The target is a tRNA methyltransferase from Anaerobacillus.

Target sequence: MNPFILQMVNHKLNTLTKEELIQYAKQYQFKISDAQATKIIAILRSERIDVTNKAQRERILAKVKQQIDAKTEKQVNEMLKQYDQYL

Starting nanobody, numbered sequentially along the chain: QVQLVESGGGMVQPGGSLRLSCAASGFTDDYYYLSWVRRAPGKGPEWVSTIEHETGNTDYADSVKGRFTISRDNAKNTLYLQMNSLKPEDTALYYCAKITFTRYYITVYWGQGTQVTVSS

Predicted complex (target, then binder):
């Protein structure tokens, strides 16, 4: 485990802008609209993110599914899974 | 090649100030963070502050909020840490770090560090 890397991941998730989210999603070849990105960012700002908190991750993903759609929830989940290698 | 070279460390009395610099080169990435990380004697690395390249957004460890300011000069490719109201517990080797995020991995590049000593 690398605590510094996890701290930087948490910093990134807690400061992510919608513009950064849209550009980051392009690396996954996901097309996330401005409206979708706005909602995702609002959901991420509803709690202080700790990537090691599995229950929090499930709550965040459930909000994405409920407030946007299941496709977007799967896309957000895919982007979060890459951090699992550092847990 | 990514290169990070820190300077500006030294010895100061408690309450004093220092400004650290990090000369940065070899960056080709779209998304990265620049951070200051310190290692005090007998301790592991402690994150101090971060600035996000694209947005200029900053964040600080609670232990340095209000005393330290991270900034950069894009024309000079230089990262700074202004350290005010220094305390003995700020004594450490201070590293500049570049953190790159991709869909596959996170890469960290480190400088060699500059020593800051705060003592009476």
């Amino acid at each position: 485990m690398n605590p510094f890397i996890l701290q930087m991941v948490n910093h990134k998730l807690n400061t992510l802008t919608k513009e950064e989210l849209i550009q980051y999603a392009k690396q996954y070849q996901f097309k996330i609209s401005d409206a979708q990105a706005t909602k995702i960012i609002a959901i991420l700002r509803s709690e202080r993110i700790d990537v090691t908190n599995k229950a929090q991750r499930e709550r965040i993903l459930a909000k994405v599914k409920q407030q946007i759609d299941a496709k977007t929830e799967k896309q957000v989940n895919e982007m979060l899974k890459q951090y699992d290698q550092y847990l | 090649q990514v290169q990070l070279v820190e300077s500006g460390g030294g010895m100061v009395q408690p309450g004093g100030s220092l400004r650290l610099s990090c000369a940065a080169s070899g960056f080709t990435d779209d998304y990265y963070y620049l951070s200051w990380v310190r290692r005090a004697p007998g301790k592991g690395p402690e994150w101090v502050s971060t600035i996000e390249h694209e947005t200029g957004n900053t964040d600080y460890a609670d232990s340095v909020k209000g005393r330290f300011t991270i900034s950069r000069d894009n024309a000079k490719n230089t990262l700074y840490l202004q350290m005010n109201s220094l305390k003995p517990e700020d004594t450490a080797l201070y590293y500049c770090a570049k953190i790159t995020f991709t869909r596959y991995y996170i890469t960290v590049y480190w400088g060699q560090g500059t020593q800051v000593t705060v003592s009476s």

All structures and binding outcomes here were computed rather than measured.

## Mutant 1

T50→R + D59→S replaced CDR2 residues that touched target H11, with D59 also hydrogen-bonding to it. The pair was predicted to weaken affinity relative to the starting design. No reliable pose emerged; arginine may have crowded H11, or serine fallen short of it.

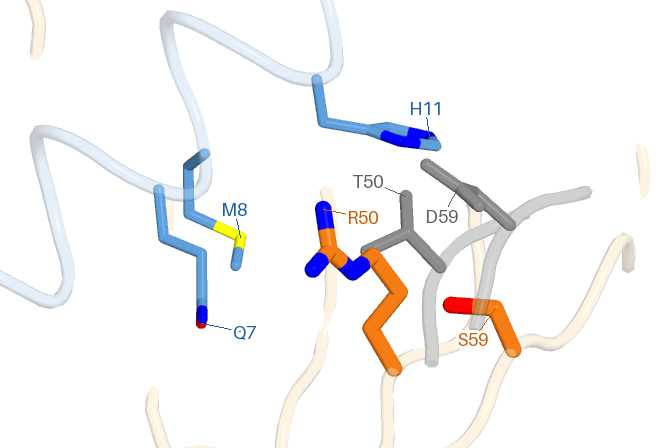
T50→R + D59→S near target Q7, M8 and H11, with old side chains gray, new ones orange and target residues blue. These views use one predicted model apiece and draw its polar contacts as dashes; the text goes by what most predictions agree on, which may be fewer bonds.

## Mutant 2

T50→R + R103→G altered the same threonine and a CDR3 arginine that hydrogen-bonded to target Q27 and Y28. Predicted association was disfavored relative to the running best. The pose was uncertain. Both mutants so far shared T50→R, making it a suspect, though neither isolated it.

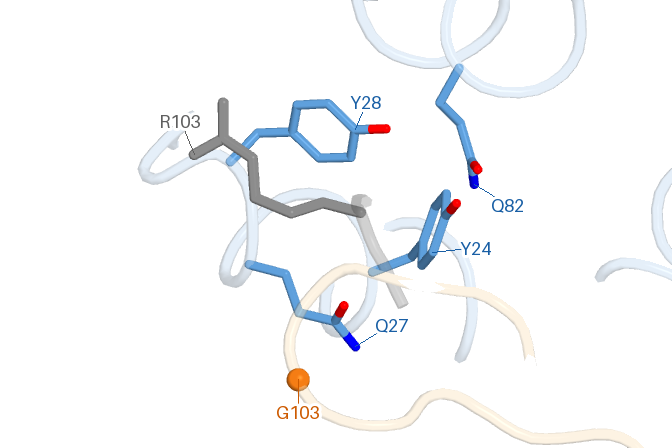
R103→G, overlaid on the earlier pose, near target Y24, Q27 and Y28.

## Mutant 3

In Y31→N + I99→F + F101→Y, binder Y31 had touched target E20 and Q23, I99 target F4 and M8, and F101 target M8, V9, K12 and Y83. The substitutions were expected to weaken the complex. No dependable pose resulted, so crowding by the enlarged CDR3 residues remained a guess.

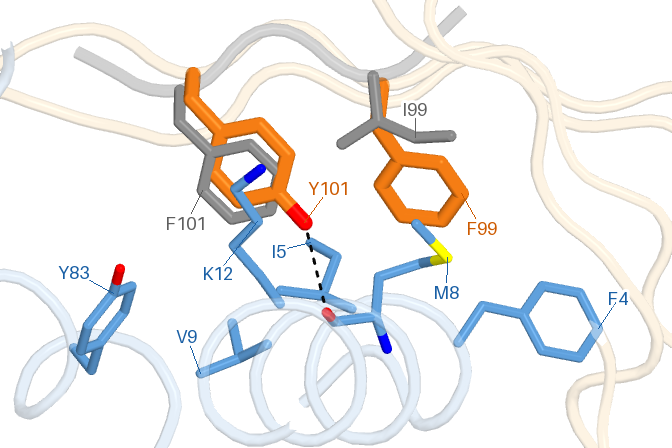
I99→F + F101→Y near target F4, M8, V9 and Y83.

## Mutant 4

E54→D + T55→S trimmed CDR2, where E54 had no steady partner and T55 grazed target T17. Computed affinity hardly moved, and the starting design stayed. Binder D54 lay near the like-charged target E20, and S55 brushed it; both positions seemed peripheral in this pose.

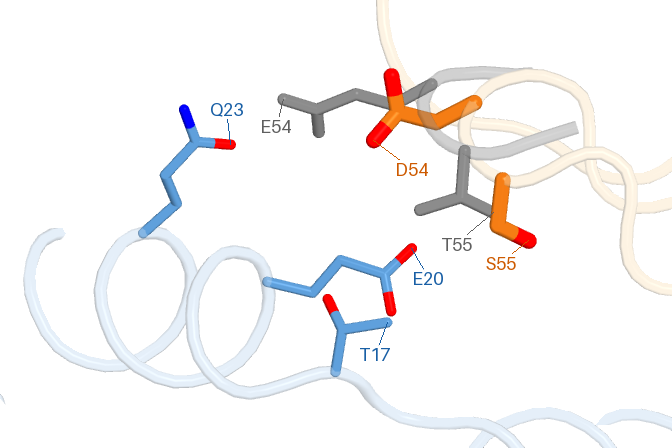
E54→D + T55→S near target T17, E20 and Q23.

## Mutant 5

Y31→S + I99→V removed the ring beside target E20 and Q23 and shortened the side chain against target F4 and M8. Predicted affinity improved, making this the running best. V99 kept those partners, while S31 had no steady contact. Binder Y33 gained packing against target M8 and a hydrogen bond to K12, though binder W47 left M8. The smaller residues may have let the loops settle better.

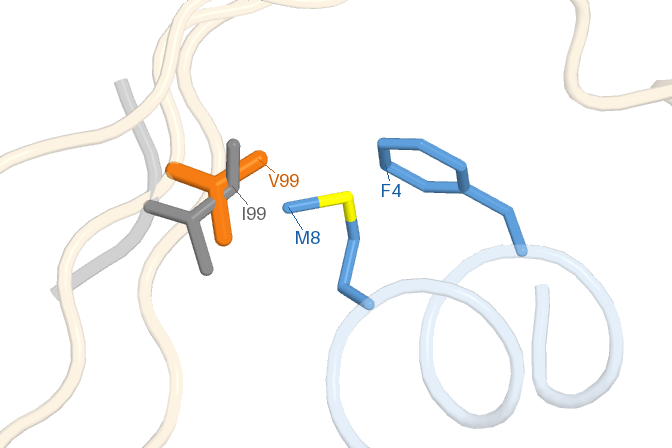
I99→V beside target F4 and M8.

## Mutant 6

In N57→I + F101→I + T102→S, binder N57 had lacked a steady partner, F101 had lain against target M8, V9, K12 and Y83, and T102 had grazed target Q82. Modelled association was strongly favored, and this mutant became the running best.

The pose shifted. I57 packed against target E20, Q23 and Y24, and I101 against target I5 and Y83, while S102 remained marginal. Binder W47 gained target M8, H11 and a backbone hydrogen bond to Q7, whereas binder Y33 left H11 and K12. Plausibly, I57 supplied a nonpolar anchor while the smaller I101 allowed reseating, but neither was tested alone.

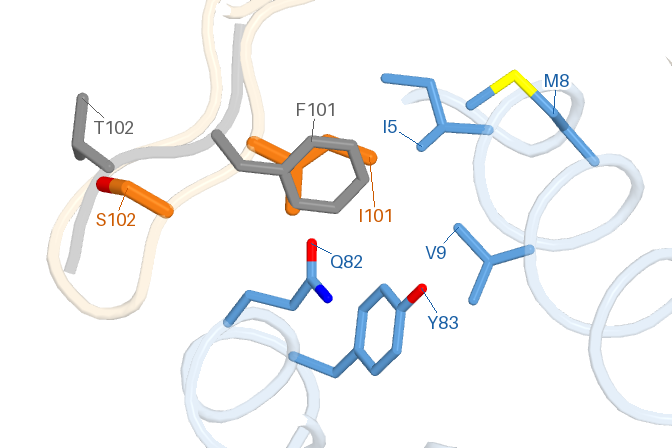
F101→I + T102→S near target I5, M8, Q82 and Y83, with the old binder overlaid on the new pose.

## Mutant 7

In E52→R + I101→F + S102→I, binder E52 had hydrogen-bonded to target Y24, I101 had touched target I5 and Y83, and S102 had skimmed target Q82 and Q85. The complex was expected to weaken greatly. R52 formed a salt bridge with target E20 but approached the positive K12. F101 regained its former partners, and binder W47 lost its recent gains, suggesting that phenylalanine promoted the earlier pose.

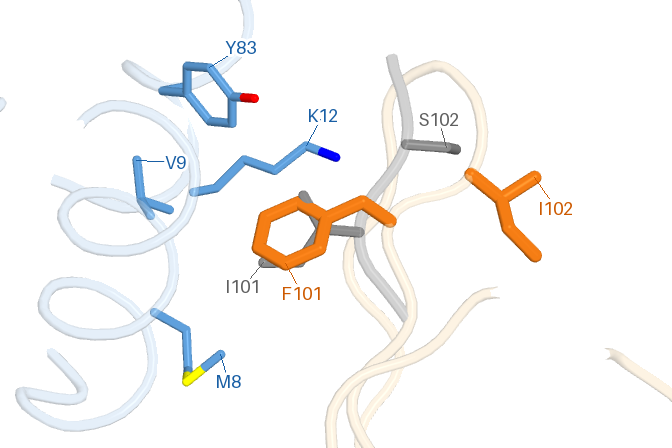
I101→F + S102→I near target M8, V9, K12 and Y83, with the old binder overlaid on the new pose.

## Mutant 8

T55→Y + D59→Q + I106→F enlarged residues that now met target Q23, Y24 and Q27 (T55), H11 and K12 (D59), and Q85 and Y86 (I106). Predicted affinity fell sharply. The binder could not be placed reliably; perhaps these sites lacked room.

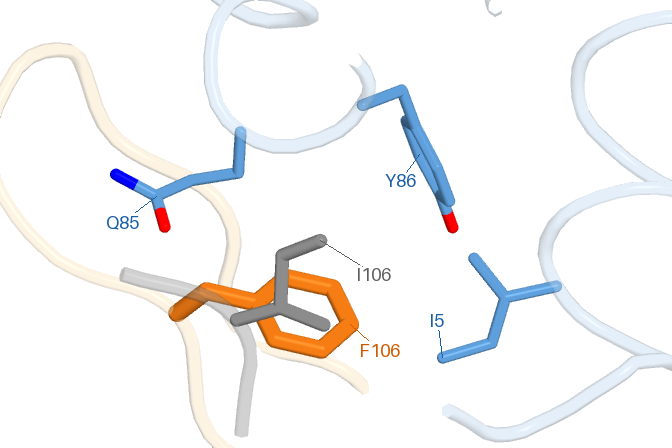
I106→F, overlaid on the earlier pose, near target I5, Q85 and Y86.

## Mutant 9

I57→N + V99→I + I101→F restored starting residues at contacts with target E20, Q23 and Y24 (I57), F4 and I5 (V99), and I5 and Y83 (I101). The reversal greatly weakened computed affinity. The pose shifted, N57 held no steady contact, and binder W47 again lost its gains. As in mutant 7, F101 returned to target M8, V9 and K12, reinforcing the inference that this position steered the pose.

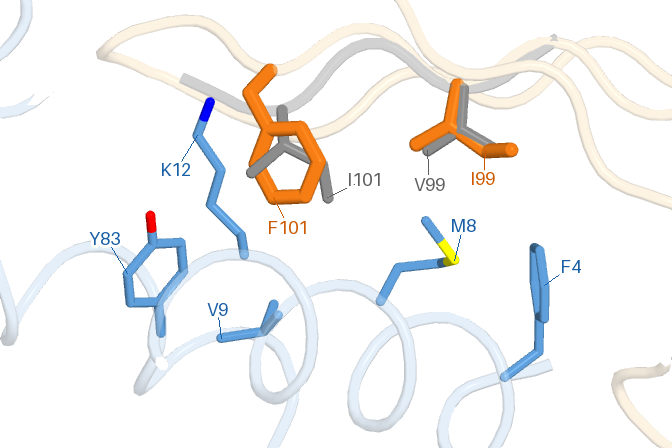
V99→I + I101→F near target F4, M8, K12 and Y83, with the old binder overlaid on the new pose.

## Mutant 10

Y33→S + I101→L + I106→W changed the partners of target M8 (Y33), I5 and Y83 (I101), and Q85 and Y86 (I106). Predicted association was strongly disfavored relative to the running best. There was no trustworthy pose to explain why.

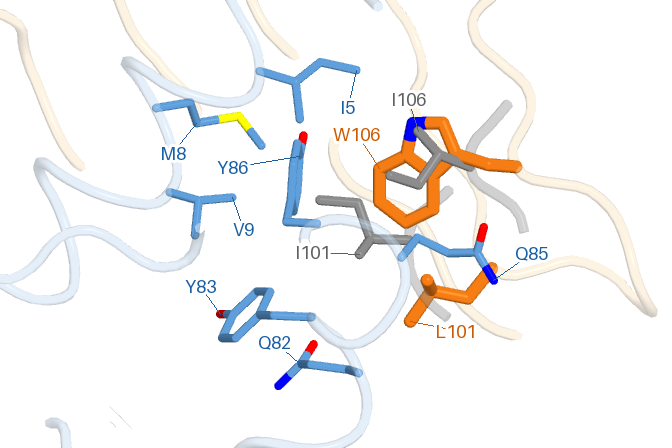
I101→L + I106→W, overlaid on the earlier pose, near target I5, Y83 and Y86.

## Mutant 11

I57→R + V99→Y replaced the isoleucine against target E20, Q23 and Y24 and the valine against target F4 and I5. A much weaker complex was expected. The pose was unresolved, but a long charged chain and a bulky ring may have fitted poorly where compact nonpolar residues had sat.

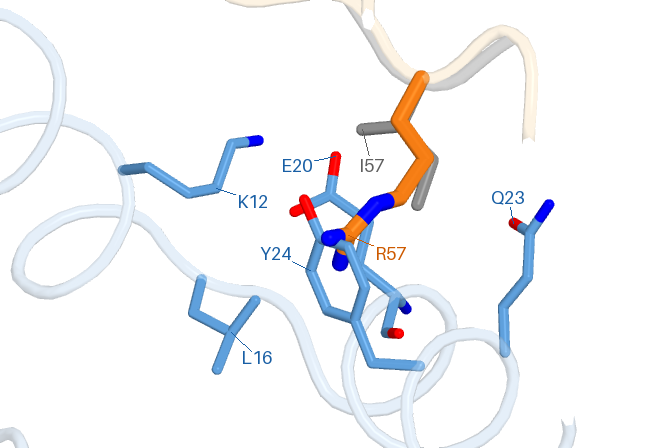
I57→R, overlaid on the earlier pose, near target E20, Q23 and Y24.

## Mutant 12

In V99→Y + I106→Y + V108→A, both valines had touched target F4 and I5, and I106 target Q85 and Y86. Modelled affinity dropped steeply. Y99 added target M8, and Y106 turned to target M1, N2 and I5, hydrogen-bonding to N2. However, A108 lost steady contact, and binder R103 and Y104 lost backbone hydrogen bonds to target Q85, although S102 gained one. The new contacts apparently could not repay these losses.

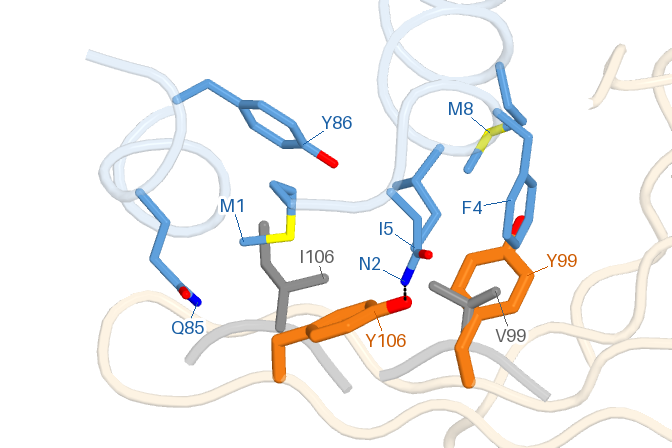
V99→Y + I106→Y near target N2, F4, I5, Q85 and Y86.

## Mutant 13

T50→S + V99→A + Y104→L shrank residues that met target M8 (T50), F4 and I5 (V99), and, through a backbone hydrogen bond, Q85 (Y104). The substitutions greatly weakened predicted affinity. In a different pose, S50 met target N2 and F4, A99 only grazed target I5 and M8, and L104 lay among target K12, L16, Y24 and M79. Trimming the central side chains may have loosened the previous fit.

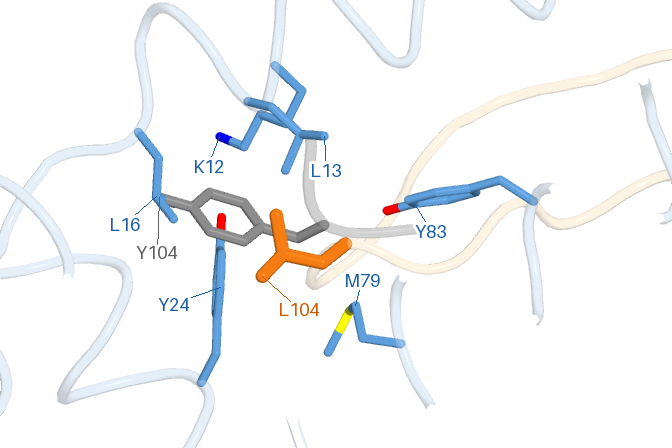
Y104→L near target K12, L16, Y24 and M79, with the old binder overlaid on the new pose.

## Mutant 14

In T58→V + I101→V + Y105→L, binder T58 had brushed target K12 and E20, I101 had packed against target I5 and Y83, and Y105 had grazed target Q85. Computed association was heavily disfavored relative to the running best. No clear pose emerged; valine may have been too short at 101, though the other substitutions could also have contributed.

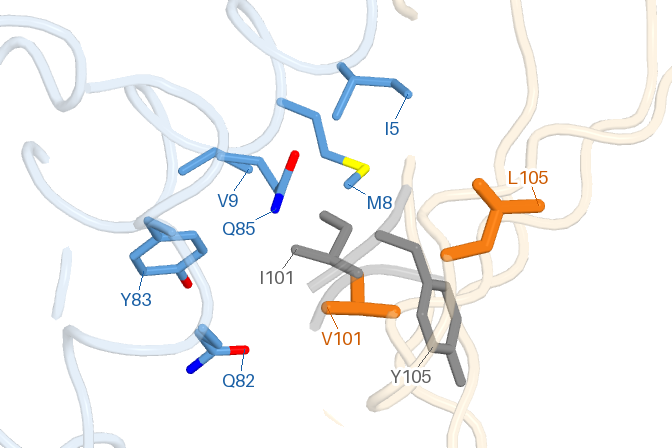
I101→V + Y105→L, overlaid on the earlier pose, near target I5, Y83 and Q85.

## Mutant 15

D59→I + Y105→H replaced an aspartate hydrogen-bonded to target H11 and the K12 backbone, and a tyrosine that skimmed target Q85. The pair was expected to weaken the complex. I59 kept only packing against K12, while H105 gained a backbone hydrogen bond to Q85 and binder R103 lost its own. Losing the aspartate's polar contacts probably outweighed the gains.

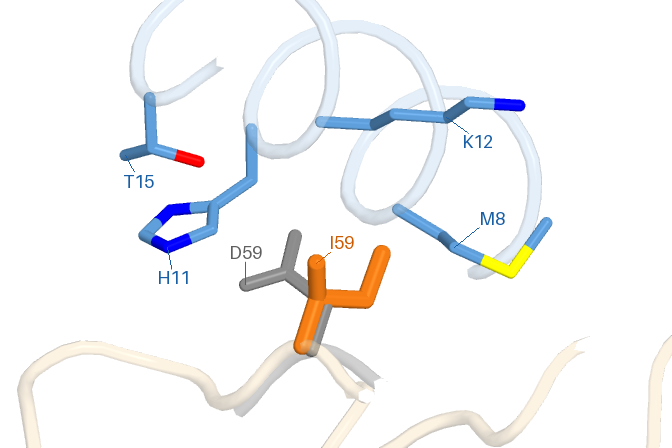
D59→I near target M8, H11, K12 and T15.

## Mutant 16

In E52→K + R103→N + I106→N, binder E52 had hydrogen-bonded to target Y24, R103 had formed a salt bridge with target D84, and I106 had rested on target Q85 and Y86. Predicted affinity fell far. The pose was uncertain, but the new side chains seemed ill-suited to preserving those interactions.

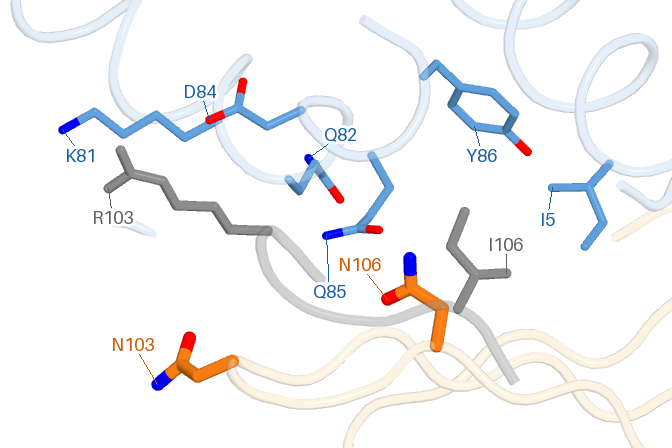
R103→N + I106→N, overlaid on the earlier pose, near target K81, D84, Q85 and Y86.

## Mutant 17

E52→R + S102→D reversed the charge beside target Y24 and added an acid where serine had grazed target Q82 and Q85. The pair was predicted to weaken affinity greatly, and no reliable pose resulted. Every mutant with a positive residue at 52 fared much worse, possibly through repulsion from target K12, although each carried other substitutions.

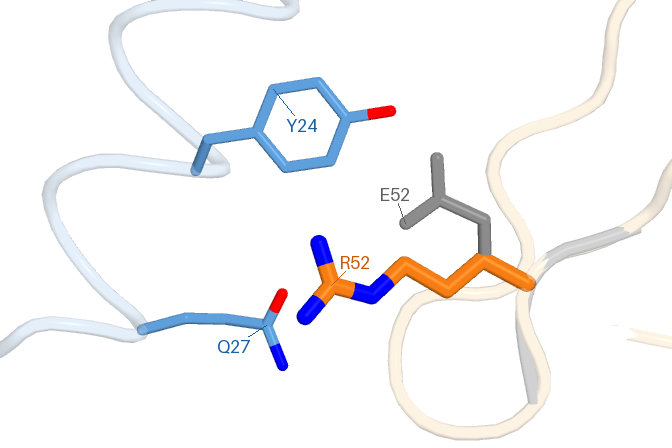
E52→R, overlaid on the earlier pose, near target Y24 and Q27.

## What the predictions favored

The overall best was mutant 6, carrying Y31→S + N57→I + I99→V + F101→I + T102→S, with predicted binding far better than that of the starting design.

Final sequence: QVQLVESGGGMVQPGGSLRLSCAASGFTDDSYYLSWVRRAPGKGPEWVSTIEHETGITDYADSVKGRFTISRDNAKNTLYLQMNSLKPEDTALYYCAKVTISRYYITVYWGQGTQVTVSS

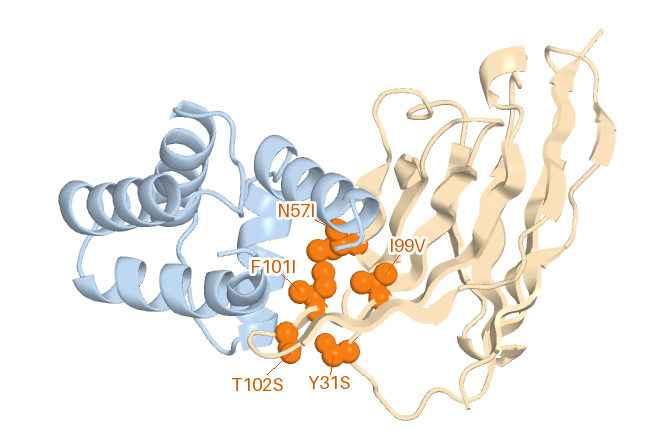
The final complex, with the target pale blue, the binder pale orange and side chains that differ from the start as orange spheres.

The predictions favored nonpolar cover over the target's helical F4, I5 and M8, supplied by binder Y33, V37, W47, T50, V99, I101, V108 and W110. Compact branched residues did best at the positions that changed: valine at 99, isoleucine at 101 against target I5 and Y83, and isoleucine at 57 against target E20, Q23 and Y24. Binder I106 extended the packing to target Y86.

Around this core, they favored keeping polar pairs: binder E52 with target Y24, D59 with target H11, R103 with target D84, and backbone hydrogen bonds between CDR3 and target Q85.

They disfavored mutants with aromatic residues at binder 99, 101 or 106, positive charges at 50, 52 or 57, alanine at 99 or 108, or no aspartate at 59. Because substitutions always came in groups, each single-position preference remained an inference.